A single tryptophan stands out among the leucines, isoleucines and polar side chains that line the largely helical site on this target, a bacterial mobilisation domain-containing protein from Clostridia.

Target sequence: MNELKRNSIITLRVNNEEKAFIIKKAKLAESSSIGAYIRKMAIAGVIVKYENQDIKKLIKSLSGIQRNINQMAIRINATNRIYDEDFDYMKEVLNDIWHTLTSIQSVLLSLQQ

The starting design was a three-helix minibinder of 76 residues: QSELSEEEIEAGARAVRDIKSVAESELAGTSDPEKADKLREGIGILNVLLRLIAGRPTAQEIIEATREADELRRSL

The predicted pose of the binder on its target:
Amino acid sequence: MNELKRNSIITLRVNNEEKAFIIKKAKLAESSSIGAYIRKMAIAGVIVKYENQDIKKLIKSLSGIQRNINQMAIRINATNRIYDEDFDYMKEVLNDIWHTLTSIQSVLLSLQQ
Amino acid sequence: QSELSEEEIEAGARAVRDIKSVAESELAGTSDPEKADKLREGIGILNVLLRLIAGRPTAQEIIEATREADELRRSL
Repeated sequence: MNELKRNSIITLRVNNEEKAFIIKKAKLAESSSIGAYIRKMAIAGVIVKYENQDIKKLIKSLSGIQRNINQMAIRINATNRIYDEDFDYMKEVLNDIWHTLTSIQSVLLSLQQ
Repeated sequence: QSELSEEEIEAGARAVRDIKSVAESELAGTSDPEKADKLREGIGILNVLLRLIAGRPTAQEIIEATREADELRRSL
């Protein structure tokens, strides 16, 4: 049985918004503690600079998609039905973002090397 | 097409979850295999969107969303 002792301290100052966000993320990740979450993200994480043109393109596409999804949700909640036109739109969304997603994935994976 | 506020992003995520909930309910109630396939595909696409709509997606979230999107495209 080998268990590494944690004998070192790293100090991090955060504001109230940052603290709340970190706590929320740790809970969503089902981490045993905030410290465990921070260690995992710092050791296994990838620092990504959102300078890539494809990332800007994805964010812009998602903004338009969200507006259309909101309108679709209003109708679906009122009717409790999903129509073939809704499935067709979902496929269009997948195709619209797929090329951009694959380009971004390629960049992100290369940064992990 | 401007960047969305945090409130608008959360509203979009709720909208995706609402559509997904209706689709899951319809899937549970259908015996039509063609309708069931459409519902499963739609739920898969909604899961990809949900990973991305949470605002500033992490590198891991983008990698996973891309893998799921690729699988969905191959099954078409």

Every structure and binding outcome described here was computed, not measured in an experiment. Each mutant was made from, and compared with, the reference, meaning the best design up to that point. Mutations always refer to the binder.

## Mutant 1: I9Q/K38F/I53Q

I9Q/K38F/I53Q underperformed the starting design in silico and was dropped. On binder helix 2, K38 had formed a salt bridge with target D84 and rested against F87. Phenylalanine reached target F87, M90, K91 and L94 but could not pair with the acid. Binder positions 9 and 53 had only grazed target Q66, and Q9 kept no steady contact. The lost charge pair may have outweighed the wider packing, though the three mutations cannot be separated.

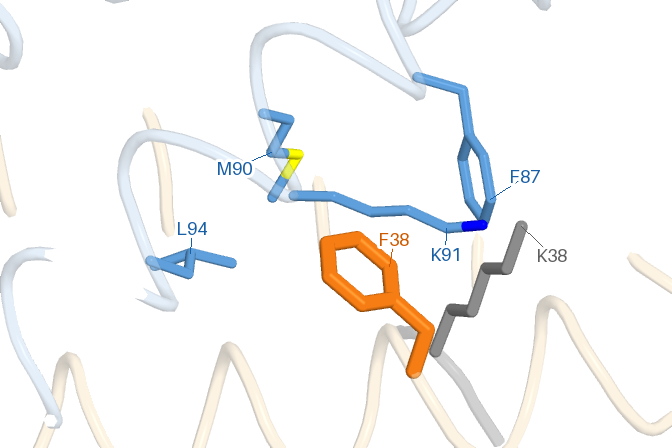
K38F beside target F87, M90, K91 and L94, with the old binder laid onto the new pose, the old side chain gray, the new one orange and target residues blue. In every panel, a dashed line is a polar contact in that particular model; a bond that most other predictions lack is treated as absent in the text.

## Mutant 2: V16L

V16L left predicted binding about the same and was not kept. On helix 1, the longer leucine turned a glancing contact with target I69 into real packing, but that extra hydrophobic contact brought no evident benefit.

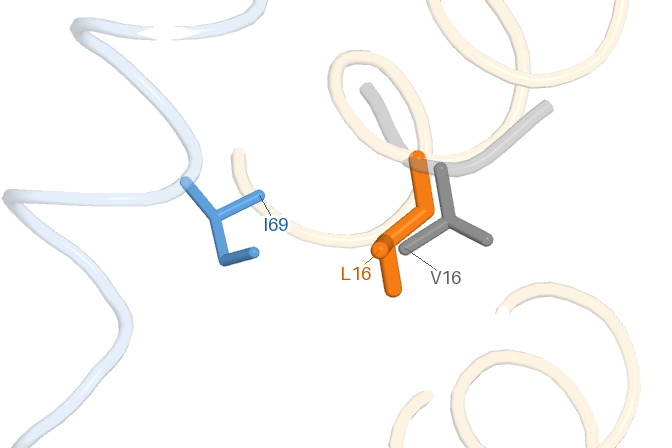
V16L next to target I69.

## Mutant 3: A11R/K35R/G42S

A11R/K35R/G42S was predicted to improve binding and became the reference. On helix 1, R11 lay against target N70, which alanine had scarcely reached. On helix 2, R35 hydrogen-bonded to the backbone of target I82 and leaned on F87, whereas lysine had found no steady partner. Binder S42 also met target F87 more fully than glycine had.

Among the losses, binder E26 gave up its own bond to the target I82 backbone. Arginine's reach and hydrogen-bond donors plausibly suit that target loop, but no single mutation can take the credit.

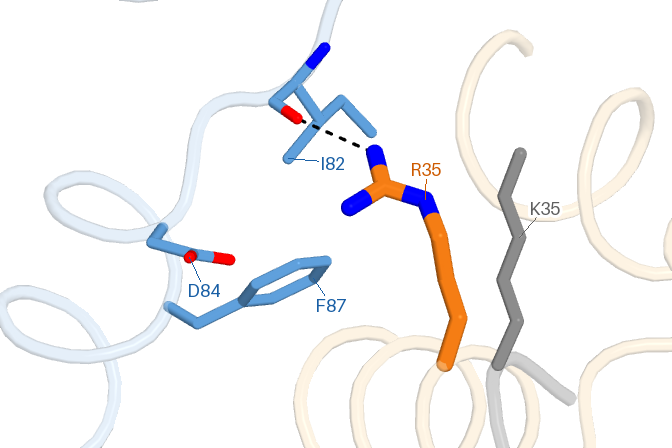
K35R with target I82, D84 and F87.

## Mutant 4: A15V

By the model, A15V was less likely to bind, so alanine stayed. This helix 1 residue had sat snugly against target I69 and N70, while valine only brushed them and A73. Binder D18 lost its hydrogen bond to target N77, and binder I19 lost target M72. Contacts gained at the target's N80 to I82 loop did not compensate. The branched side chain probably nudged the helix out of place.

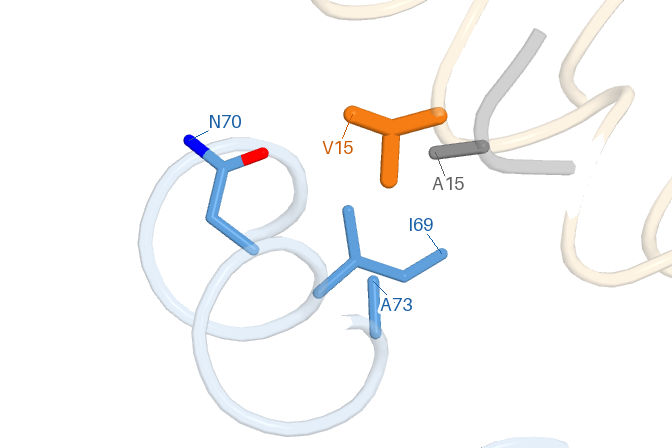
A15V facing target I69, N70 and A73.

## Mutant 5: D70T

D70T outperformed the reference in silico and was carried forward. Both aspartate and threonine at this helix 3 position hydrogen-bonded to the target's tryptophan, W98, so the contacts do not explain the gain. One possibility is that a neutral hydroxyl costs less to shield from water than a charged carboxylate.

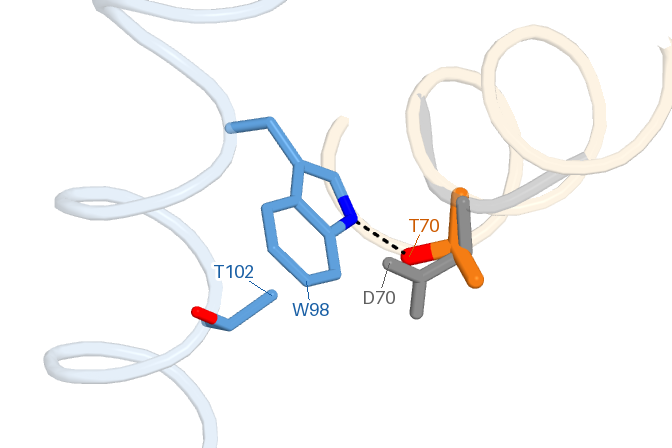
D70T with target W98 and T102.

## Mutant 6: A15L

A15L was predicted to impair binding severely and was discarded. Leucine lay against target N70 and A73 instead of I69 and N70. Binder D18 again lost its hold on target N77, and binder I19 came away from target I69. Two larger residues had now disrupted the same neighbouring hydrogen bond, suggesting that helix 1 needs a small side chain here to sit close.

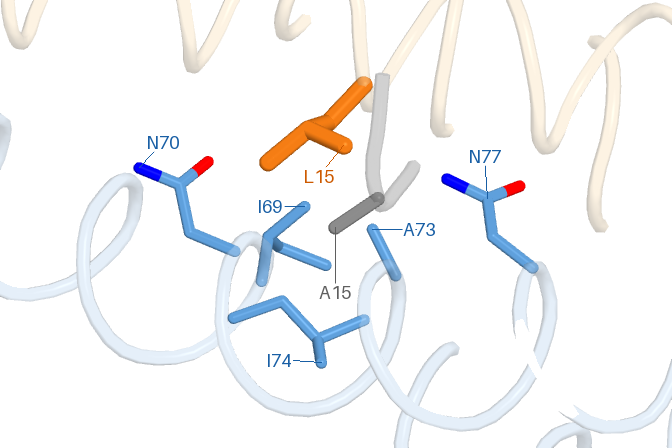
A15L among target I69, N70, A73, I74 and N77.

## Mutant 7: R73H

R73H performed on a par with the reference in silico, and arginine was retained. Histidine at this helix 3 position preserved both the hydrogen bond to target N95 and the packing against W98. Each side chain offers a flat, nitrogen-bearing group, which may be why either served.

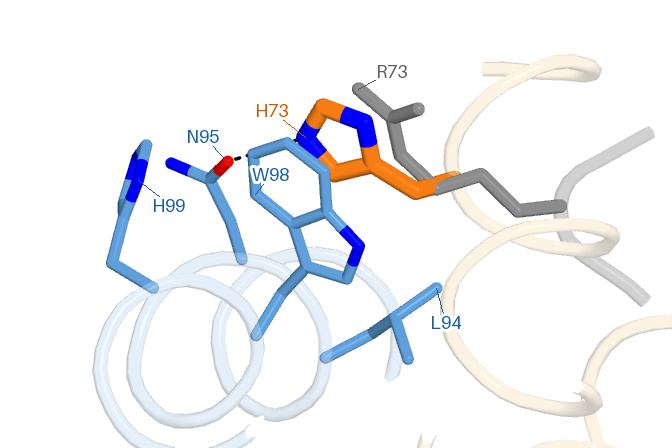
R73H near target L94, N95, W98 and H99.

## Mutant 8: E8D/L49A/A69Q

The model rated E8D/L49A/A69Q far less likely to bind, and it was rejected. The mutant could not be placed reliably on the target, so its contacts are unknown. In the reference, E8 on helix 1 made a backbone hydrogen bond to target Q66, and A69 on helix 3 skimmed target L94, W98 and L101. L49 on helix 2 nestled against target I65, I69 and V93. Stripping that hydrophobic patch of its leucine is a plausible cause, as is crowding by the new glutamine.

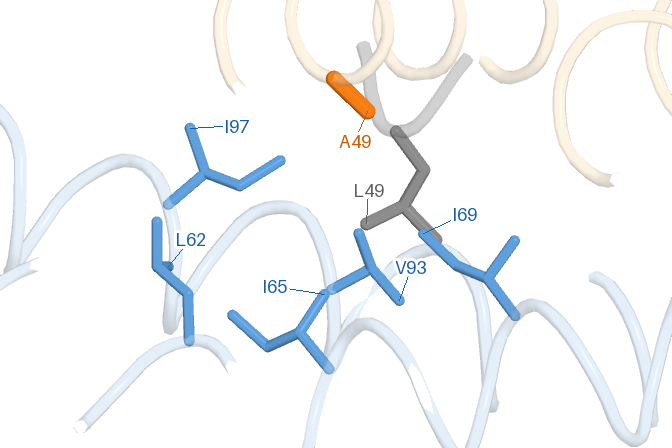
L49A with target L62, I65, I69, V93 and I97.

## Mutant 9: I53V

I53V made no real difference to predicted binding and was not adopted. The helix 2 isoleucine had only grazed target L62 and Q66, and the shorter valine made no lasting contact. Those light touches apparently contributed little.

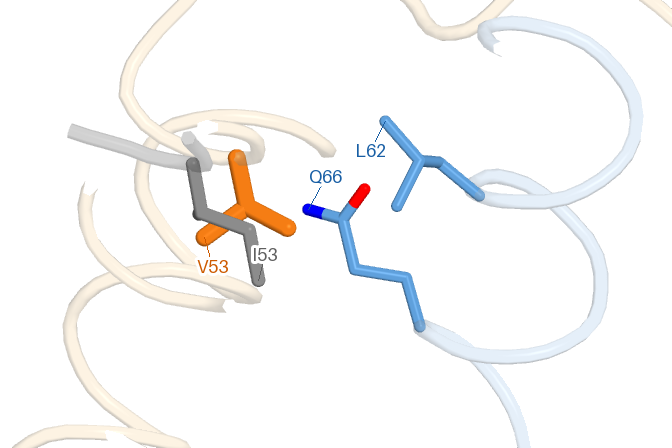
I53V near target L62 and Q66.

## Mutant 10: K38I

K38I underperformed by a wide margin in silico, so lysine remained. Isoleucine packed against target F87 and K91, but the salt bridge to D84 disappeared. Binder S42 and I45 also lost their packing against target F87 and M90, respectively, and a new salt bridge from binder E26 to target R81 did not make up for it. This single mutation showed that position 38 mattered in itself, probably because lysine offers both a carbon chain for the aromatic ring and a charge for the acid.

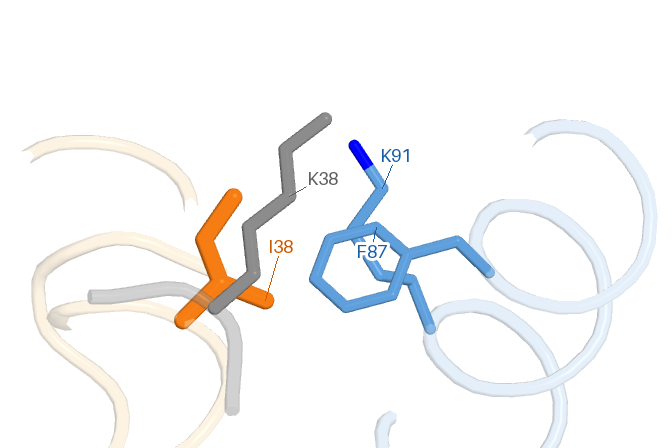
K38I with target F87 and K91, the old binder laid onto the new pose.

## Mutant 11: L49D/I63V/A65T

L49D/I63V/A65T was predicted to impair binding greatly and was set aside. No trustworthy bound arrangement emerged. On helix 3 of the reference, I63 made a backbone hydrogen bond to target Q105 and rested on L108, while A65 just reached target L101. Putting an aspartate against target I65, I69 and V93 would be expected to be costly. Both mutants lacking binder L49 had now lost a reliable pose, although neither changed that residue alone.

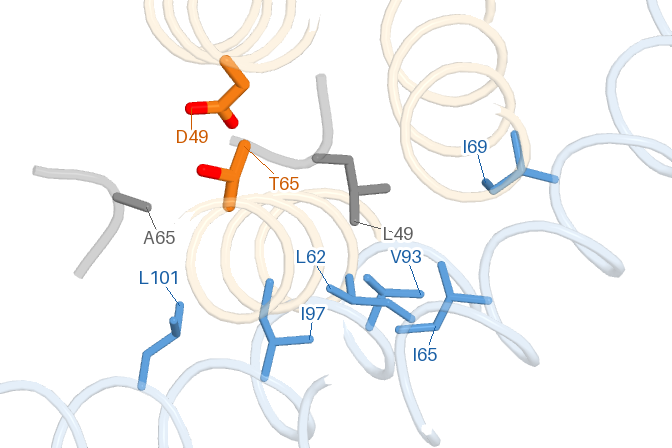
L49D and A65T with target L62, I65, I69, V93, I97 and L101, the mutant laid onto the earlier design's pose.

## Mutant 12: A65I

With A65I the binder was more likely to bind, by the model, and this became the reference. Like alanine, the isoleucine only brushed target L101. The differences lay elsewhere: binder Q60 gained a hydrogen bond to target Q112, and binder I63 and L4 gained packing against target Q105 and S63, respectively, while binder L72 lost target L94. The larger side chain may have acted indirectly, by adjusting how helix 3 sat.

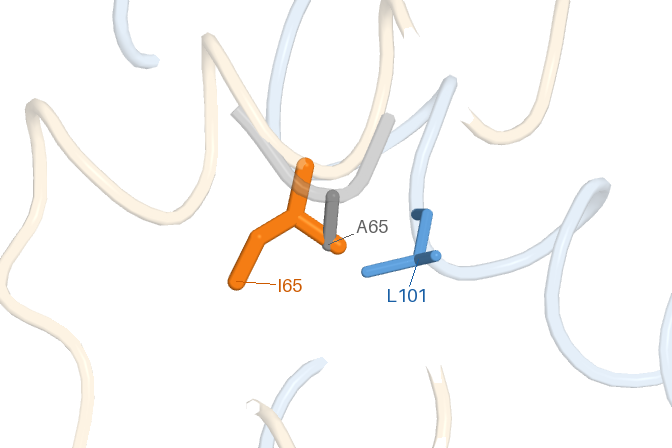
A65I beside target L101.

## Mutant 13: V16Y

V16Y roughly matched the reference in silico and was not taken forward. Tyrosine settled against target I69, but binder I19 and L49 both lost that same partner, amid other shifts. As with leucine earlier, more contact from position 16 gave no net gain.

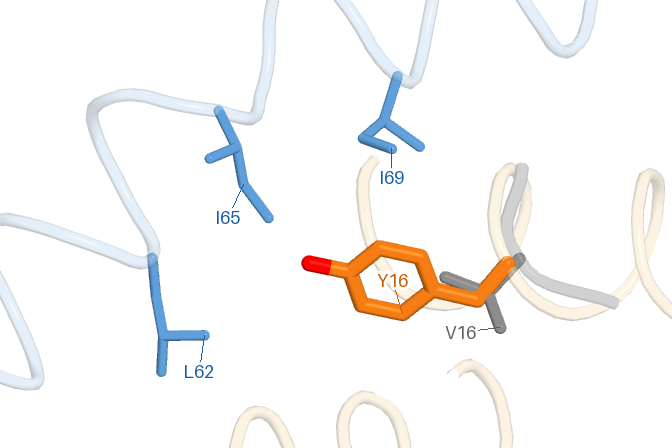
V16Y with target L62, I65 and I69.

## Mutant 14: L4P

Predicted binding was essentially unchanged by L4P, and leucine stayed. In the binder's N-terminal loop, L4 had rested on target S63, whereas proline found no steady partner. This peripheral contact appeared dispensable.

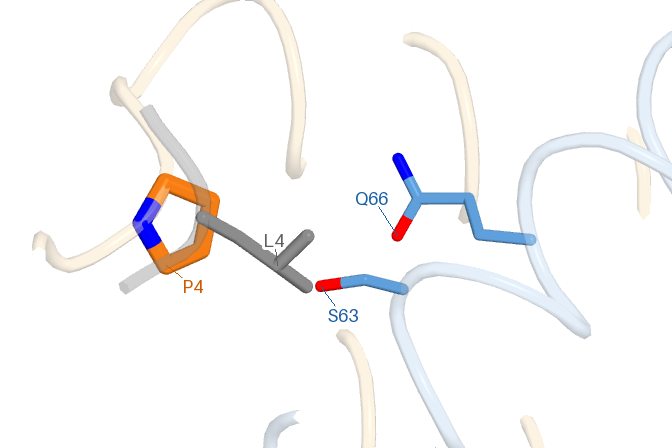
L4P near target S63 and Q66.

## Mutant 15: E41H

E41H was about as likely to bind as the reference, by the model, and was not kept. The helix 2 glutamate had formed a salt bridge with target K91 in the starting design but by now hardly reached it. Histidine made similarly faint contact with target K91 and L94. Elsewhere, target R81 gained a salt bridge with binder E26 but also came near the like charge of binder R35, effects that may have offset each other.

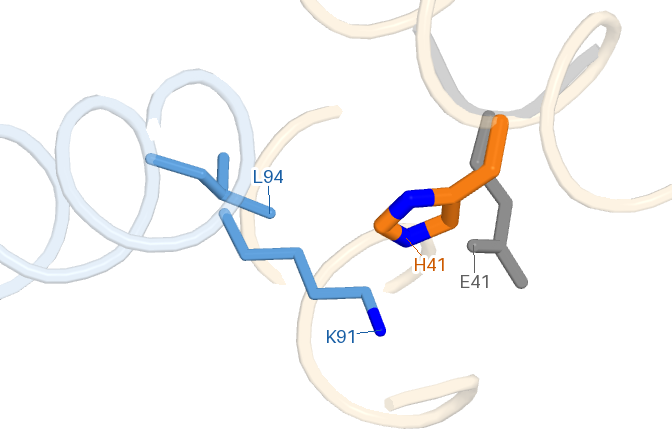
E41H with target K91 and L94.

## Mutant 16: I9F/R11L/K38Y

In silico, I9F/R11L/K38Y underperformed, and the reference stood. On helix 1, F9 made no stable contact, and L11 only skimmed target N70, where arginine had packed. Binder Y38 kept target F87 but lost the salt bridge to D84. The result agreed with the other uncharged replacements of K38, although the helix 1 mutations may also have contributed.

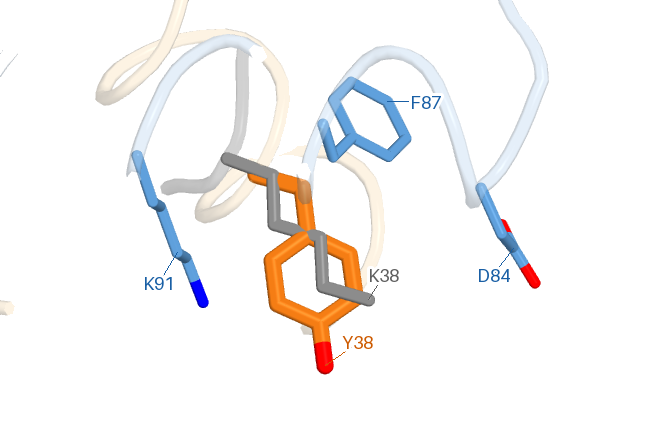
K38Y with target D84, F87 and K91.

## Mutant 17: D18S

D18S was predicted neither to improve nor to impair binding appreciably, so aspartate remained. Serine on helix 1 kept the hydrogen bond to target N77 while giving up the packing against it, suggesting that the bond mattered more than charge or bulk.

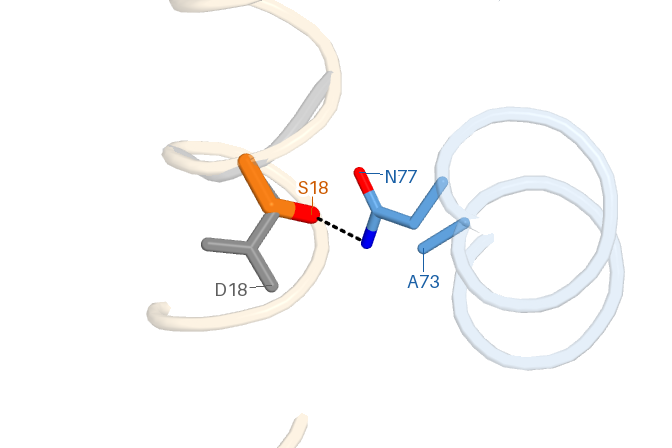
D18S with target A73 and N77, the old binder laid onto the new pose.

## The final design

The best design was mutant 12, which carried A11R/K35R/G42S/A65I/D70T. It far outperformed the starting design in silico, and its interface was predicted with confidence.

Final sequence: QSELSEEEIERGARAVRDIKSVAESELAGTSDPERADKLRESIGILNVLLRLIAGRPTAQEIIEITREATELRRSL

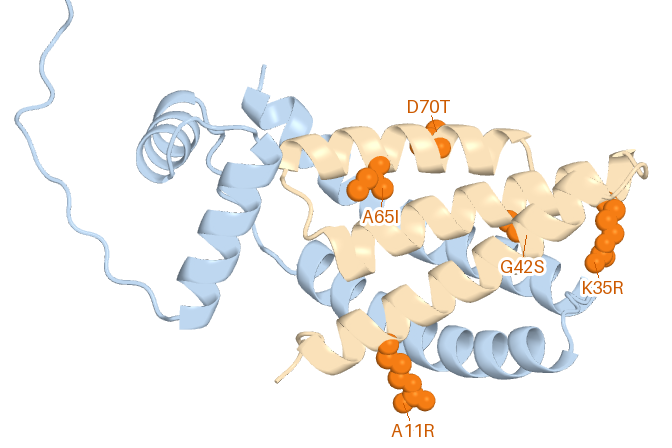
The whole final complex, with the target pale blue, the binder pale orange and the side chains that differ from the start as orange spheres.

## What this target wants from a binder

The predictions favored a hydrophobic middle flanked by polar contacts. Binder I19 covered target I69, M72, A73 and I76, and binder L49 met target I65, I69 and V93. Binder I45, L46 and L52 extended that surface over target M90, L94, L62 and L101, and helix 3 covered target L108. Most of these positions were never varied, so their role rests on modelled contacts. Shrinking or charging L49 looked risky, though both mutations came with others.

The clearest predicted preferences were for a small alanine at binder position 15, where valine and leucine both did harm, and for lysine at 38, which served target D84 and F87 together. No design with an aliphatic or aromatic replacement for that lysine held its ground.

Around target W98, the model preferred threonine to aspartate at binder position 70 and accepted arginine or histidine at 73. It also preferred isoleucine to alanine at binder position 65, and favored R11, R35 and S42 as a group. Either hydrogen-bonding residue tried at binder position 18 suited target N77. The single mutations at binder positions 4, 16, 41 and 53 changed little, so the predictions favored preserving the close fit of helix 1 and the K38 salt bridge over simply adding hydrophobic bulk.